Q: How does a small helical binder hold on to a surface where aromatic rings lie beside both acidic and basic side chains? That is the problem at this site on a bacterial HEPN domain-containing protein.

The target is: MDIQKVKNYWLEEAEDDLRVMYHLFESRDYSYALFFGHLTAEKILKALYVVRNKEHAPYSHNLERVAVLSGIELTDDMSSQLEKISRYNIESRYPDDMREFRKLCTEEFTQNEISQIEEIFKWVRSMLI

The starting minibinder, of 78 residues, is: MKYTQEEKDEIFELLRELAEKLKENHPEIYTHSTVSSIIAESYRAFIAAGGPHDRAIKYLGAMIEAADELAEIFNELN

Here is the predicted structure of the unmutated complex.
């Protein structure tokens, strides 16, 4: 396995999803922006996993688990943030849950979540050196 | 947004083709990708090709609604 190639795949994917998150926020597609935001966090954590463990990232969308397996020491606040962001995945698959999620995604709520995702992205990226 | 069965079938076929290309071109990464990642990659490819926003959002919504069906295709290709 080429560690650098696999790490770069996840990192570039995370960067691309981050850009899409911003564009969807600007177009007022708030729930979709957060769908891409959670993927940003997932993929940057998988990039770190690959570098730290020298193996393919696990098939998981549990951000806390991937962070812990990557050697990150989570505070209670960071753990709560990752758990929340993990729920923005399409696993909210029932129509009623999706409708309720869209109602939750006001501009202000979404901007706050994006700011948290940006902080997580920058923090994990700094660990990739 | 509501989609006809014909619209879902078209999107399903496009996503199947993209998943097959990912498996062919990046087999070592494909087995570790999620359905959400395939959806995101498909959306980004559509936007990169100059797809208009309204149609891109329709595709994204349809792919998300079809996620369980996409997971079945993804498992069949693995």
């Amino acid at each position: 396995m080429d560690i650098q190639k696999v790490k770069n795949y996840w990192l570039e994917e995370a960067e691309d999803d981050l850009r899409v998150m911003y564009h969807l926020f600007e177009s007022r597609d708030y729930s979709y922006a957060l769908f891409f935001g959670h993927l940003t966090a997932e993929k940057i954590l998988k990039a770190l996993y690959v570098v730290r463990n020298k193996e393919h990232a696990p098939y998981s969308h549990n951000l806390e688990r991937v962070a812990v397996l990557s050697g990150i020491e989570l505070t209670d606040d960071m753990s709560s943030q990752l758990e929340k962001i993990s729920r923005y995945n399409i696993e909210s698959r029932y129509p009623d849950d999706m409708r309720e999620f869209r109602k939750l995604c006001t501009e202000e709520f979404t901007q706050n979540e994006i700011s948290q995702i940006e902080e997580i992205f920058k923090w994990v990226r700094s660990m990739l050196i | 947004m509501k989609y006809t069965q014909e619209e879902k079938d078209e999107i399903f076929e496009l996503l199947r083709e993209l998943a097959e290309k990912l498996k062919e071109n990046h087999p070592e990464i494909y087995t570790h990708s999620t359905v959400s990642s395939i959806i995101a990659e498909s959306y980004r490819a559509f936007i990169a090709a100059g797809g208009p926003h309204d149609r891109a959002i329709k595709y994204l919504g349809a792919m998300i609604e079809a996620a369980d069906e996409l997971a079945e295709i993804f498992n069949e290709l693995n």

A: It has to cover the rings while accommodating the charges. At the start, binder helices 3 and 4 lie against the target's Y32, F35 and F36, and helix 3 also reaches its acidic E13, D16 and D17. All structures and binding effects here are computed, not measured.

Q: With that as the working design, what does A40->V/R44->N do in helix 3?

A: It is predicted to destabilize the complex severely. Binder A40 rests on target F36, while R44 forms salt bridges with target E13 and D17. Valine adds bulk and asparagine removes the charge. Either could be responsible, and the variant has no reliable placement to inspect.

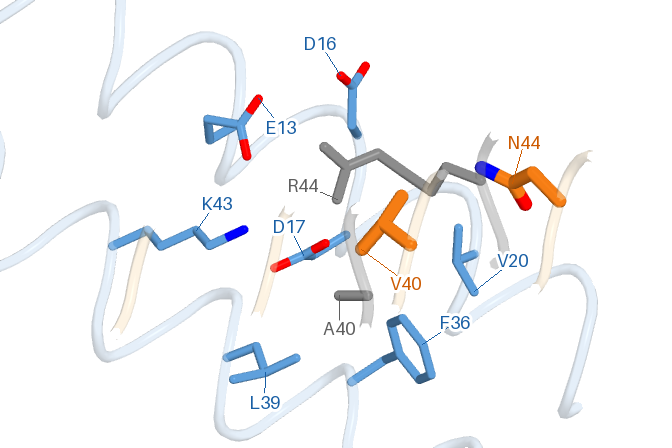
A40->V/R44->N, with old side chains gray, new ones orange and target residues blue, including E13, D17 and F36. These views use one predicted model apiece and draw its polar contacts as dashes; only those that persist from model to model count as bonds in the text.

Q: And I64->L, in helix 4?

A: The modelled interface holds about level. Leucine keeps target Y32 and trades I90 for F35 and R93, while binder S36, I39 and A67 lose some packing. Gains and losses may cancel, and I64 stays.

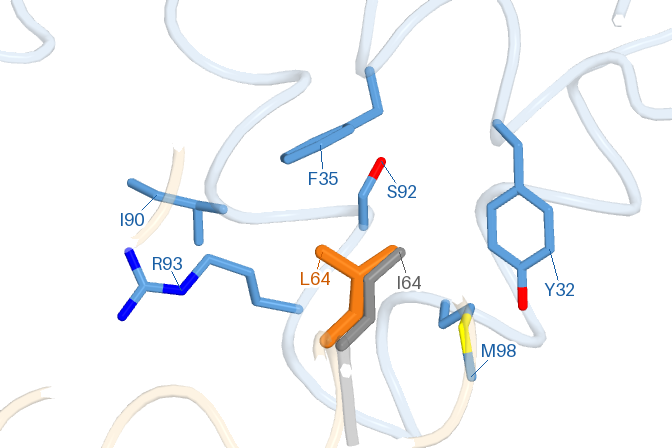
I64->L among target Y32, F35, I90 and R93.

Q: What about F74->L, in the terminal loop?

A: Predicted stability is essentially unchanged. F74 only grazes target Y59, so it probably has little to lose. Leucine finds no lasting partner, and binder H32 loses its hydrogen bond to the backbone of target A57. F74 is kept.

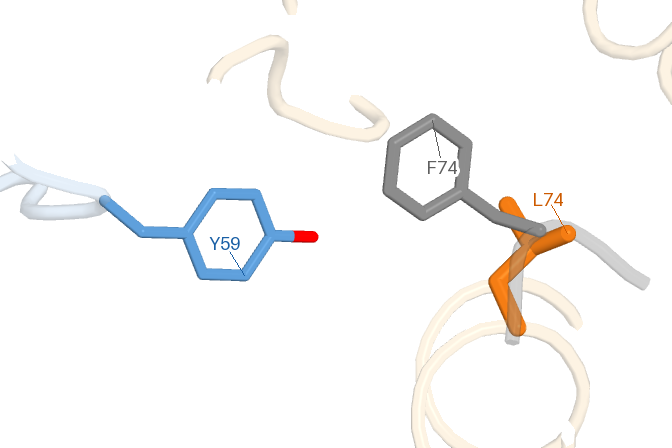
F74->L beside target Y59.

Q: How does S33->G/S37->A fare?

A: The modelled interface deteriorates sharply, leaving no dependable bound arrangement. Loop residue S33 lightly touches target Y9, W10 and Y59, and S37 in helix 3 brushes target L39, E42 and K43. Lost hydroxyls or a looser loop might matter, but such faint contacts do not explain the result.

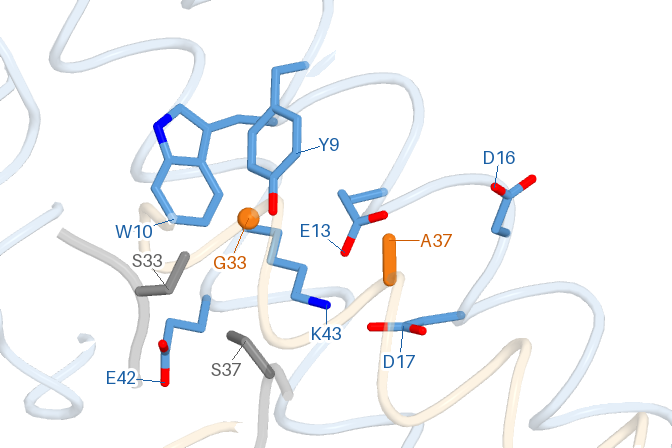
S33->G/S37->A laid onto the earlier pose, near target Y9, W10, E42 and K43.

Q: What follows from E41->L, in helix 3?

A: A large predicted destabilization, with no convincing docking. E41 sits near the like charge of target E13, so a neutral replacement might be expected to help. Removing that charge is evidently not sufficient here, and the contacts do not say why.

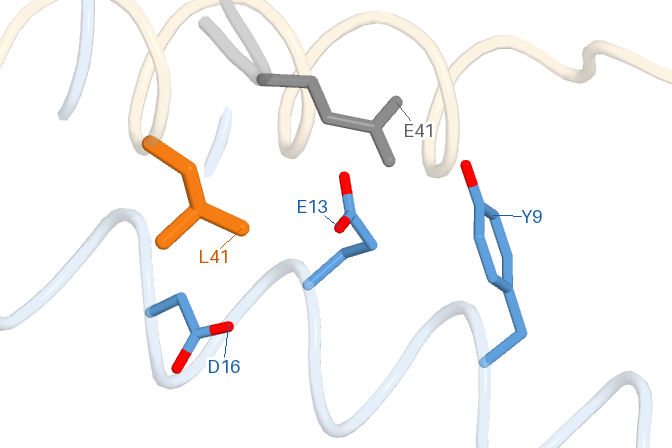
E41->L overlaid on the earlier pose, with target Y9, E13 and D16.

Q: And Y43->R, on the same helix?

A: The modelled interface deteriorates greatly. The tyrosine ring lies against target V20 and F36, a nonpolar patch that probably suits a flexible, charged side chain poorly. With arginine, the binder's position becomes uncertain.

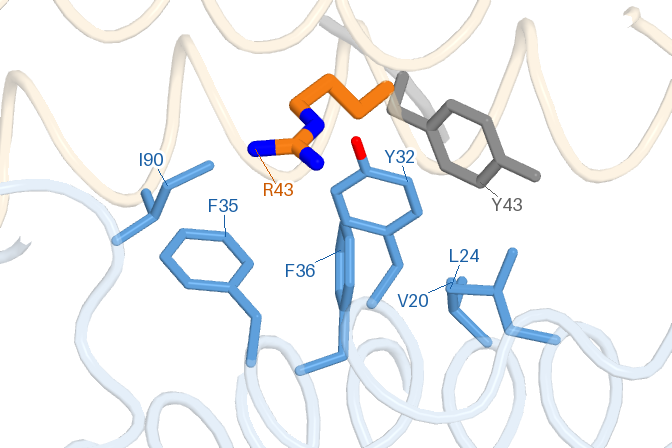
Y43->R near target V20, L24 and F36.

Q: What does L60->Y/G61->I do in helix 4?

A: It is predicted to destabilize the complex strongly, and no trustworthy arrangement emerges. L60 nestles against target Y32 and F36, and G61 just meets that same Y32. Both substitutions add volume, which suggests crowding, though their effects are not separated.

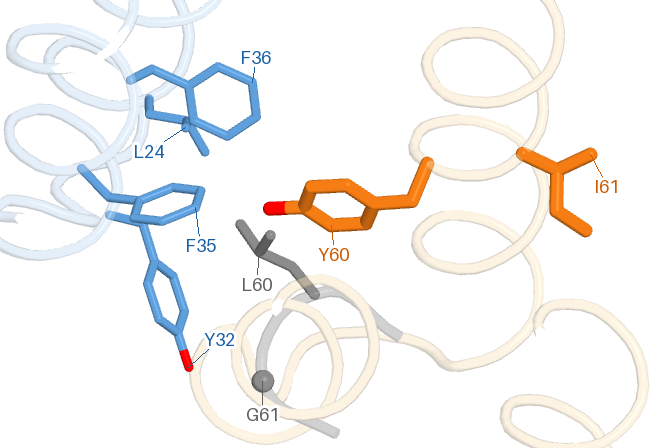
L60->Y/G61->I laid onto the earlier pose, facing target Y32, F35 and F36.

Q: What about A40->Q by itself?

A: The modelled interface deteriorates badly. Alanine's methyl group sits on target F36, where a longer, polar glutamine probably lacks room. The variant cannot be placed reliably, so the need for a small residue is an inference.

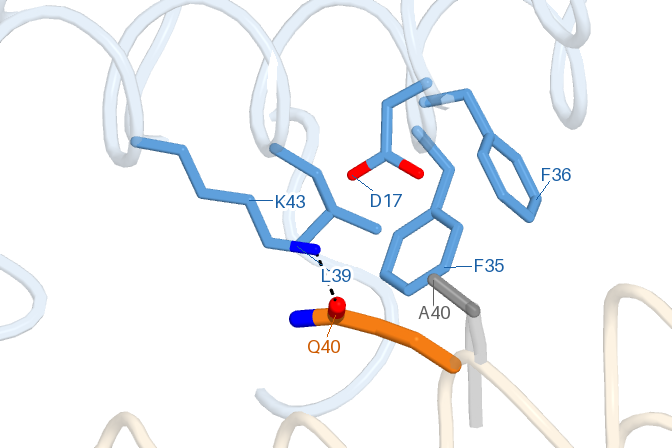
A40->Q beside target F35, F36 and L39.

Q: How does S37->D turn out?

A: The modelled interface improves. Where serine made only glancing contacts, aspartate leans on target W10 and K43 and forms a salt bridge with K46. That pairing plausibly outweighs repulsion from nearby target E42. Elsewhere, binder E28 gains a hydrogen bond to target H56 and I64 reaches target R93, while binder H32 and S36 lose their contacts with target A57 and L39, respectively. D37 enters the working design.

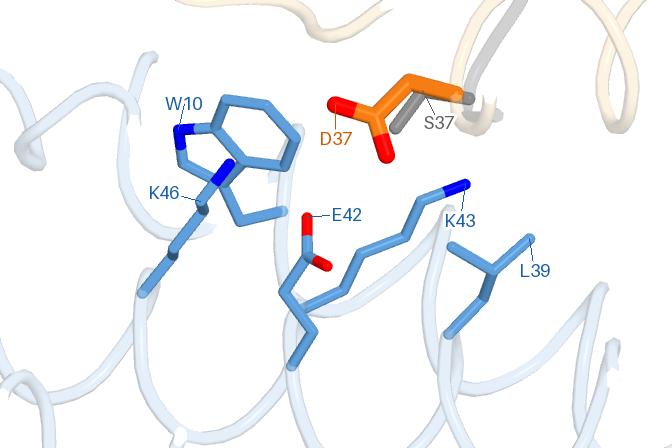
S37->D with target W10, E42, K43 and K46.

Q: On that background, what does R44->Y do?

A: It is predicted to destabilize the complex greatly. Tyrosine makes hydrogen bonds to target D17 and the backbone of D16 and D17, and lies against V20 and F36. But the salt bridges to target E13 and D17 disappear, as does the one from binder D37 to target K46. Neutral contacts seem a poor exchange for charge pairing.

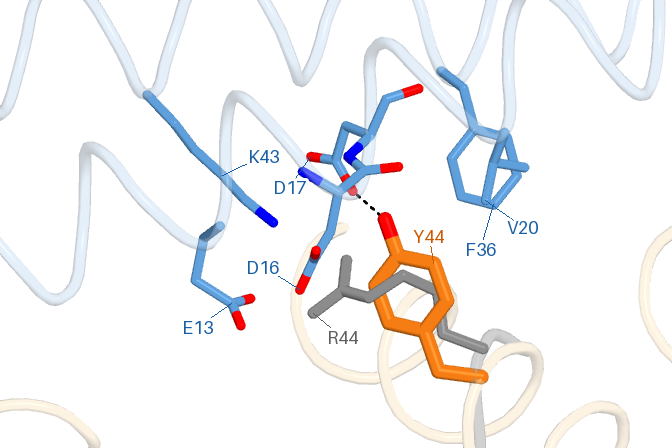
R44->Y among target E13, D16, D17, V20 and F36.

Q: And I64->T?

A: The modelled interface deteriorates. In the working design, I64 spans target Y32, F35, S92 and R93, whereas the smaller threonine rests only on target I90. Binder V35 and S36 gain backbone hydrogen bonds to target E91, suggesting a shifted fit that does not compensate.

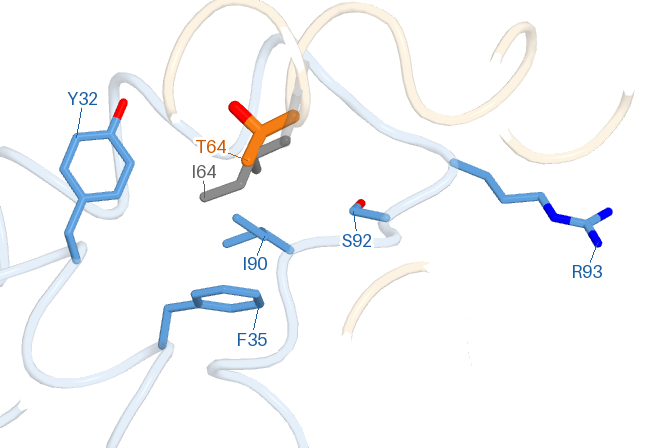
I64->T near target Y32, F35, I90, S92 and R93.

Q: What happens with the charge reversals E28->R/R44->E?

A: Together they are predicted to destabilize the complex severely. In helix 2, R28 still touches target H56 but lacks glutamate's hydrogen bond. E44 gives up the salt bridges and puts negative charge beside target D16 and D17, and binder D37 loses target K46. Repulsion is a likely contributor, although neither substitution is isolated.

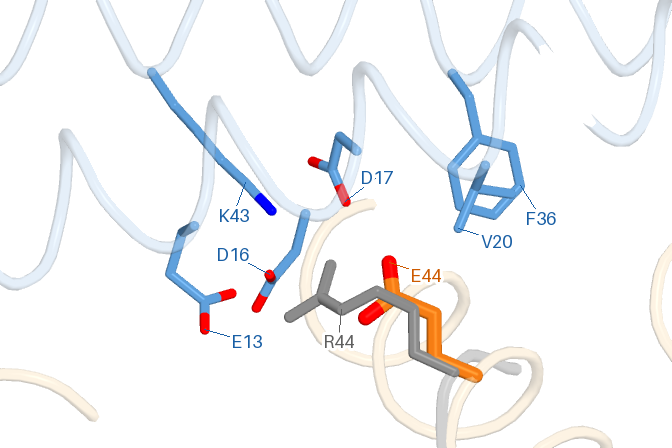
R44->E facing target E13, D16 and D17.

Q: What about I39->F, in helix 3?

A: The modelled interface deteriorates markedly. I39 only skims target F35 at this stage, and the larger ring finds no lasting contact. Binder E28 loses its hydrogen bond to target H56, while H53 gains one to target S27. These modest shifts leave the size of the loss unexplained.

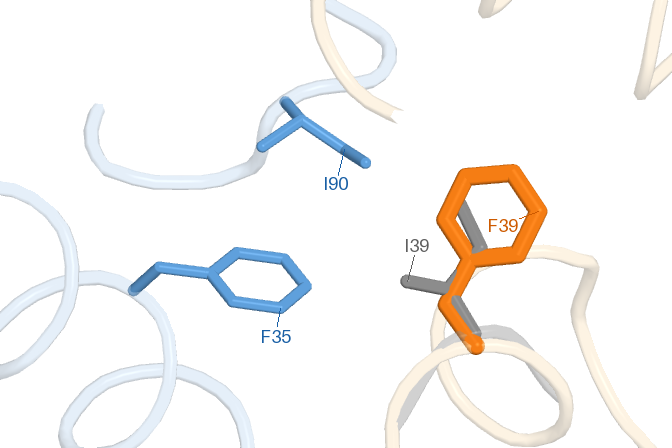
I39->F beside target F35 and I90.

Q: How does D37->Y compare?

A: It is predicted to destabilize the complex. Tyrosine covers target W10, L39, E42 and K43 and hydrogen-bonds to E42 and K46, but cannot form a salt bridge. Binder E28 also loses its hydrogen bond to target H56. Charge appears more useful than coverage here, and D37 stays.

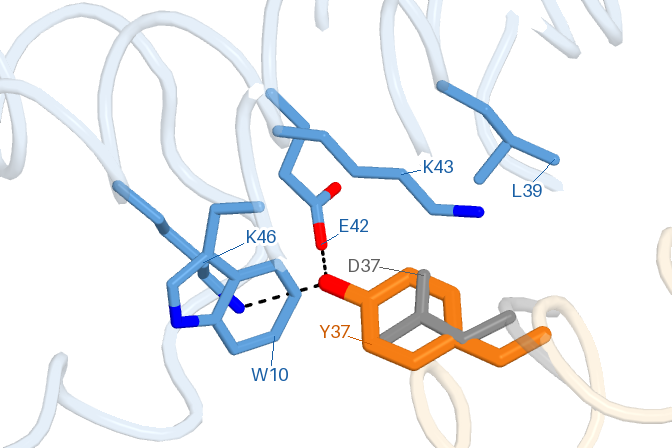
D37->Y with target W10, L39, E42, K43 and K46.

Q: What does L15->A/E41->I do?

A: The modelled interface improves greatly, and both substitutions join the working design. Position 15, in helix 1, has no persistent target contact before or after. I41 lightly touches target Y9 and E13 and no longer sets an acid against that glutamate. Relief of repulsion may contribute, yet E41->L also removed the charge and fared very poorly. Side-chain shape, A15 or the presence of D37 could make the difference, so neither substitution earns the credit alone.

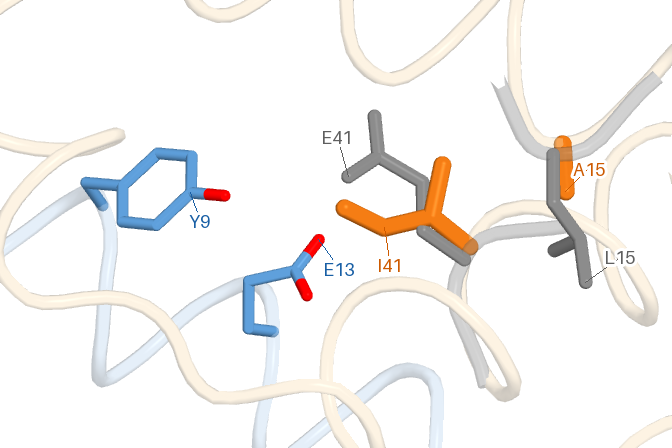
L15->A/E41->I, with target Y9 and E13.

Q: And G61->H, in helix 4?

A: A severe destabilization is predicted, with no credible bound position. Glycine has no side chain and only just touches target Y32. A histidine ring probably cannot fit where the helix passes so close.

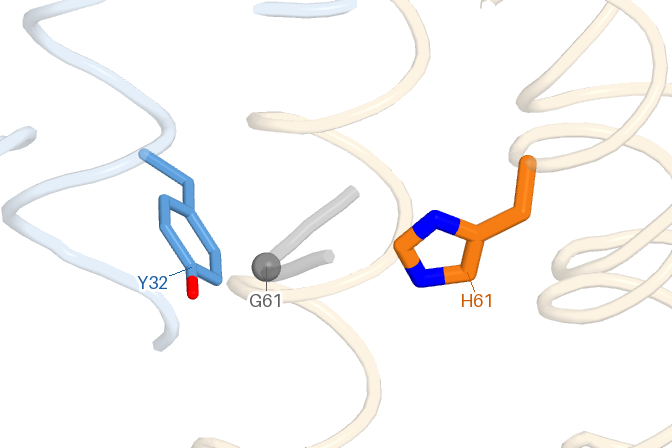
G61->H overlaid on the earlier pose, beside target Y32.

Q: What comes of Y43->H?

A: The modelled interface is much the same. Histidine keeps the packing against target V20 and F36, suggesting that another flat ring can serve. Binder R44 gains a salt bridge to target D16, while H53 loses its hydrogen bond to target D29 and I64 its contact with target R93. Y43 is retained.

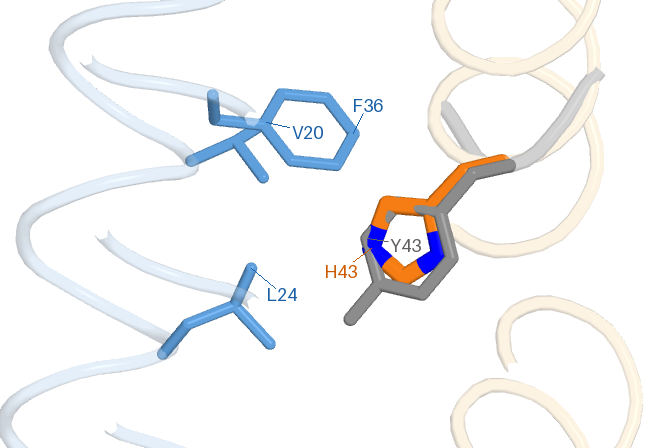
Y43->H against target V20, L24 and F36.

Q: What about combining G61->H/I64->L?

A: The modelled interface deteriorates steeply. Beforehand, G61 grazes target Y32 and I64 meets target Y32, F35, S92 and R93; afterwards, no placement is reliable. Histidine is the likelier cause, since it is very damaging alone, whereas leucine was neutral in the starting design.

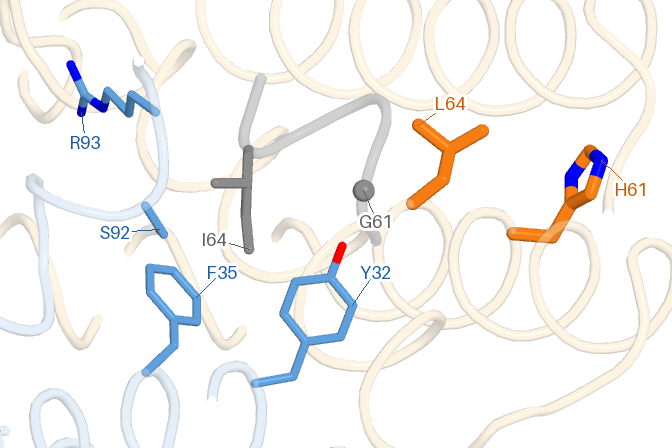
G61->H/I64->L laid onto the earlier pose, near target Y32, F35, S92 and R93.

Q: And I64->N?

A: Predicted stability hardly moves, so I64 remains. Asparagine keeps only target S92, giving up Y32, F35 and R93. Since threonine also shed packing and did worse, lost contact alone does not explain this position's preferences.

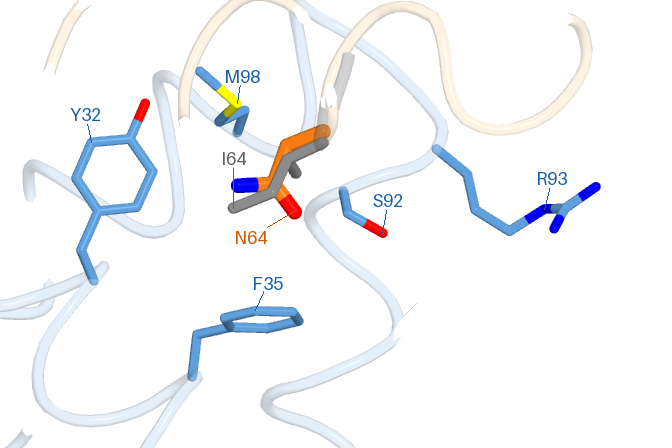
I64->N among target Y32, F35, S92 and R93.

Q: Which design comes out best overall?

A: The one carrying L15->A/S37->D/E41->I. Its modelled interface is greatly improved over the start and is predicted with confidence.

Its sequence is: MKYTQEEKDEIFELARELAEKLKENHPEIYTHSTVSDIIAISYRAFIAAGGPHDRAIKYLGAMIEAADELAEIFNELN

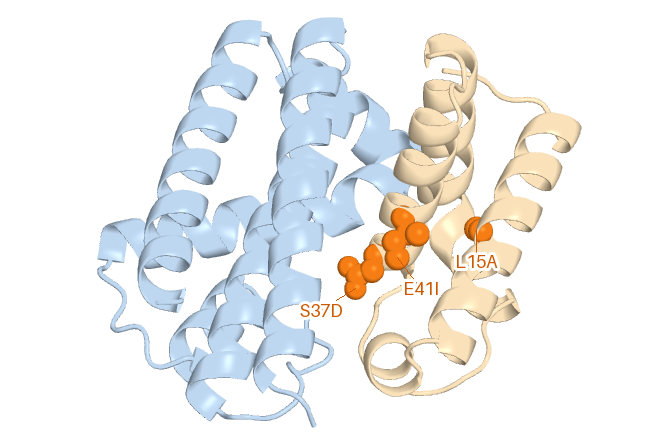
The whole final complex, with the target pale blue, the binder pale orange and side chains that differ from the start as orange spheres.

Q: What, then, does this target want from a binder?

A: The predictions favor matched charges around a closely fitted nonpolar center. On the binder, that means arginine at 44 for target E13 and D17, and aspartate at 37 for target K46. The target's Y32, F35 and F36 are covered by small A40, a ring at 43 (tyrosine or histidine), and aliphatic I39, I57, L60 and I64. Isoleucine at 41 is favored in combination with alanine at 15. At the edges, binder E28, S36, H53 and D68 make polar links to target H56, N89, D29 and R93, respectively.

The predictions disfavor extra bulk at binder positions 39, 40 and 61, arginine at 43, and giving up the charge at 37 or 44, even for additional contacts. Leucine at 41 and the pair S33->G/S37->A are disfavored too, at least in the starting design. There is more latitude at 74, and at 64, which accepts leucine or asparagine, though not threonine.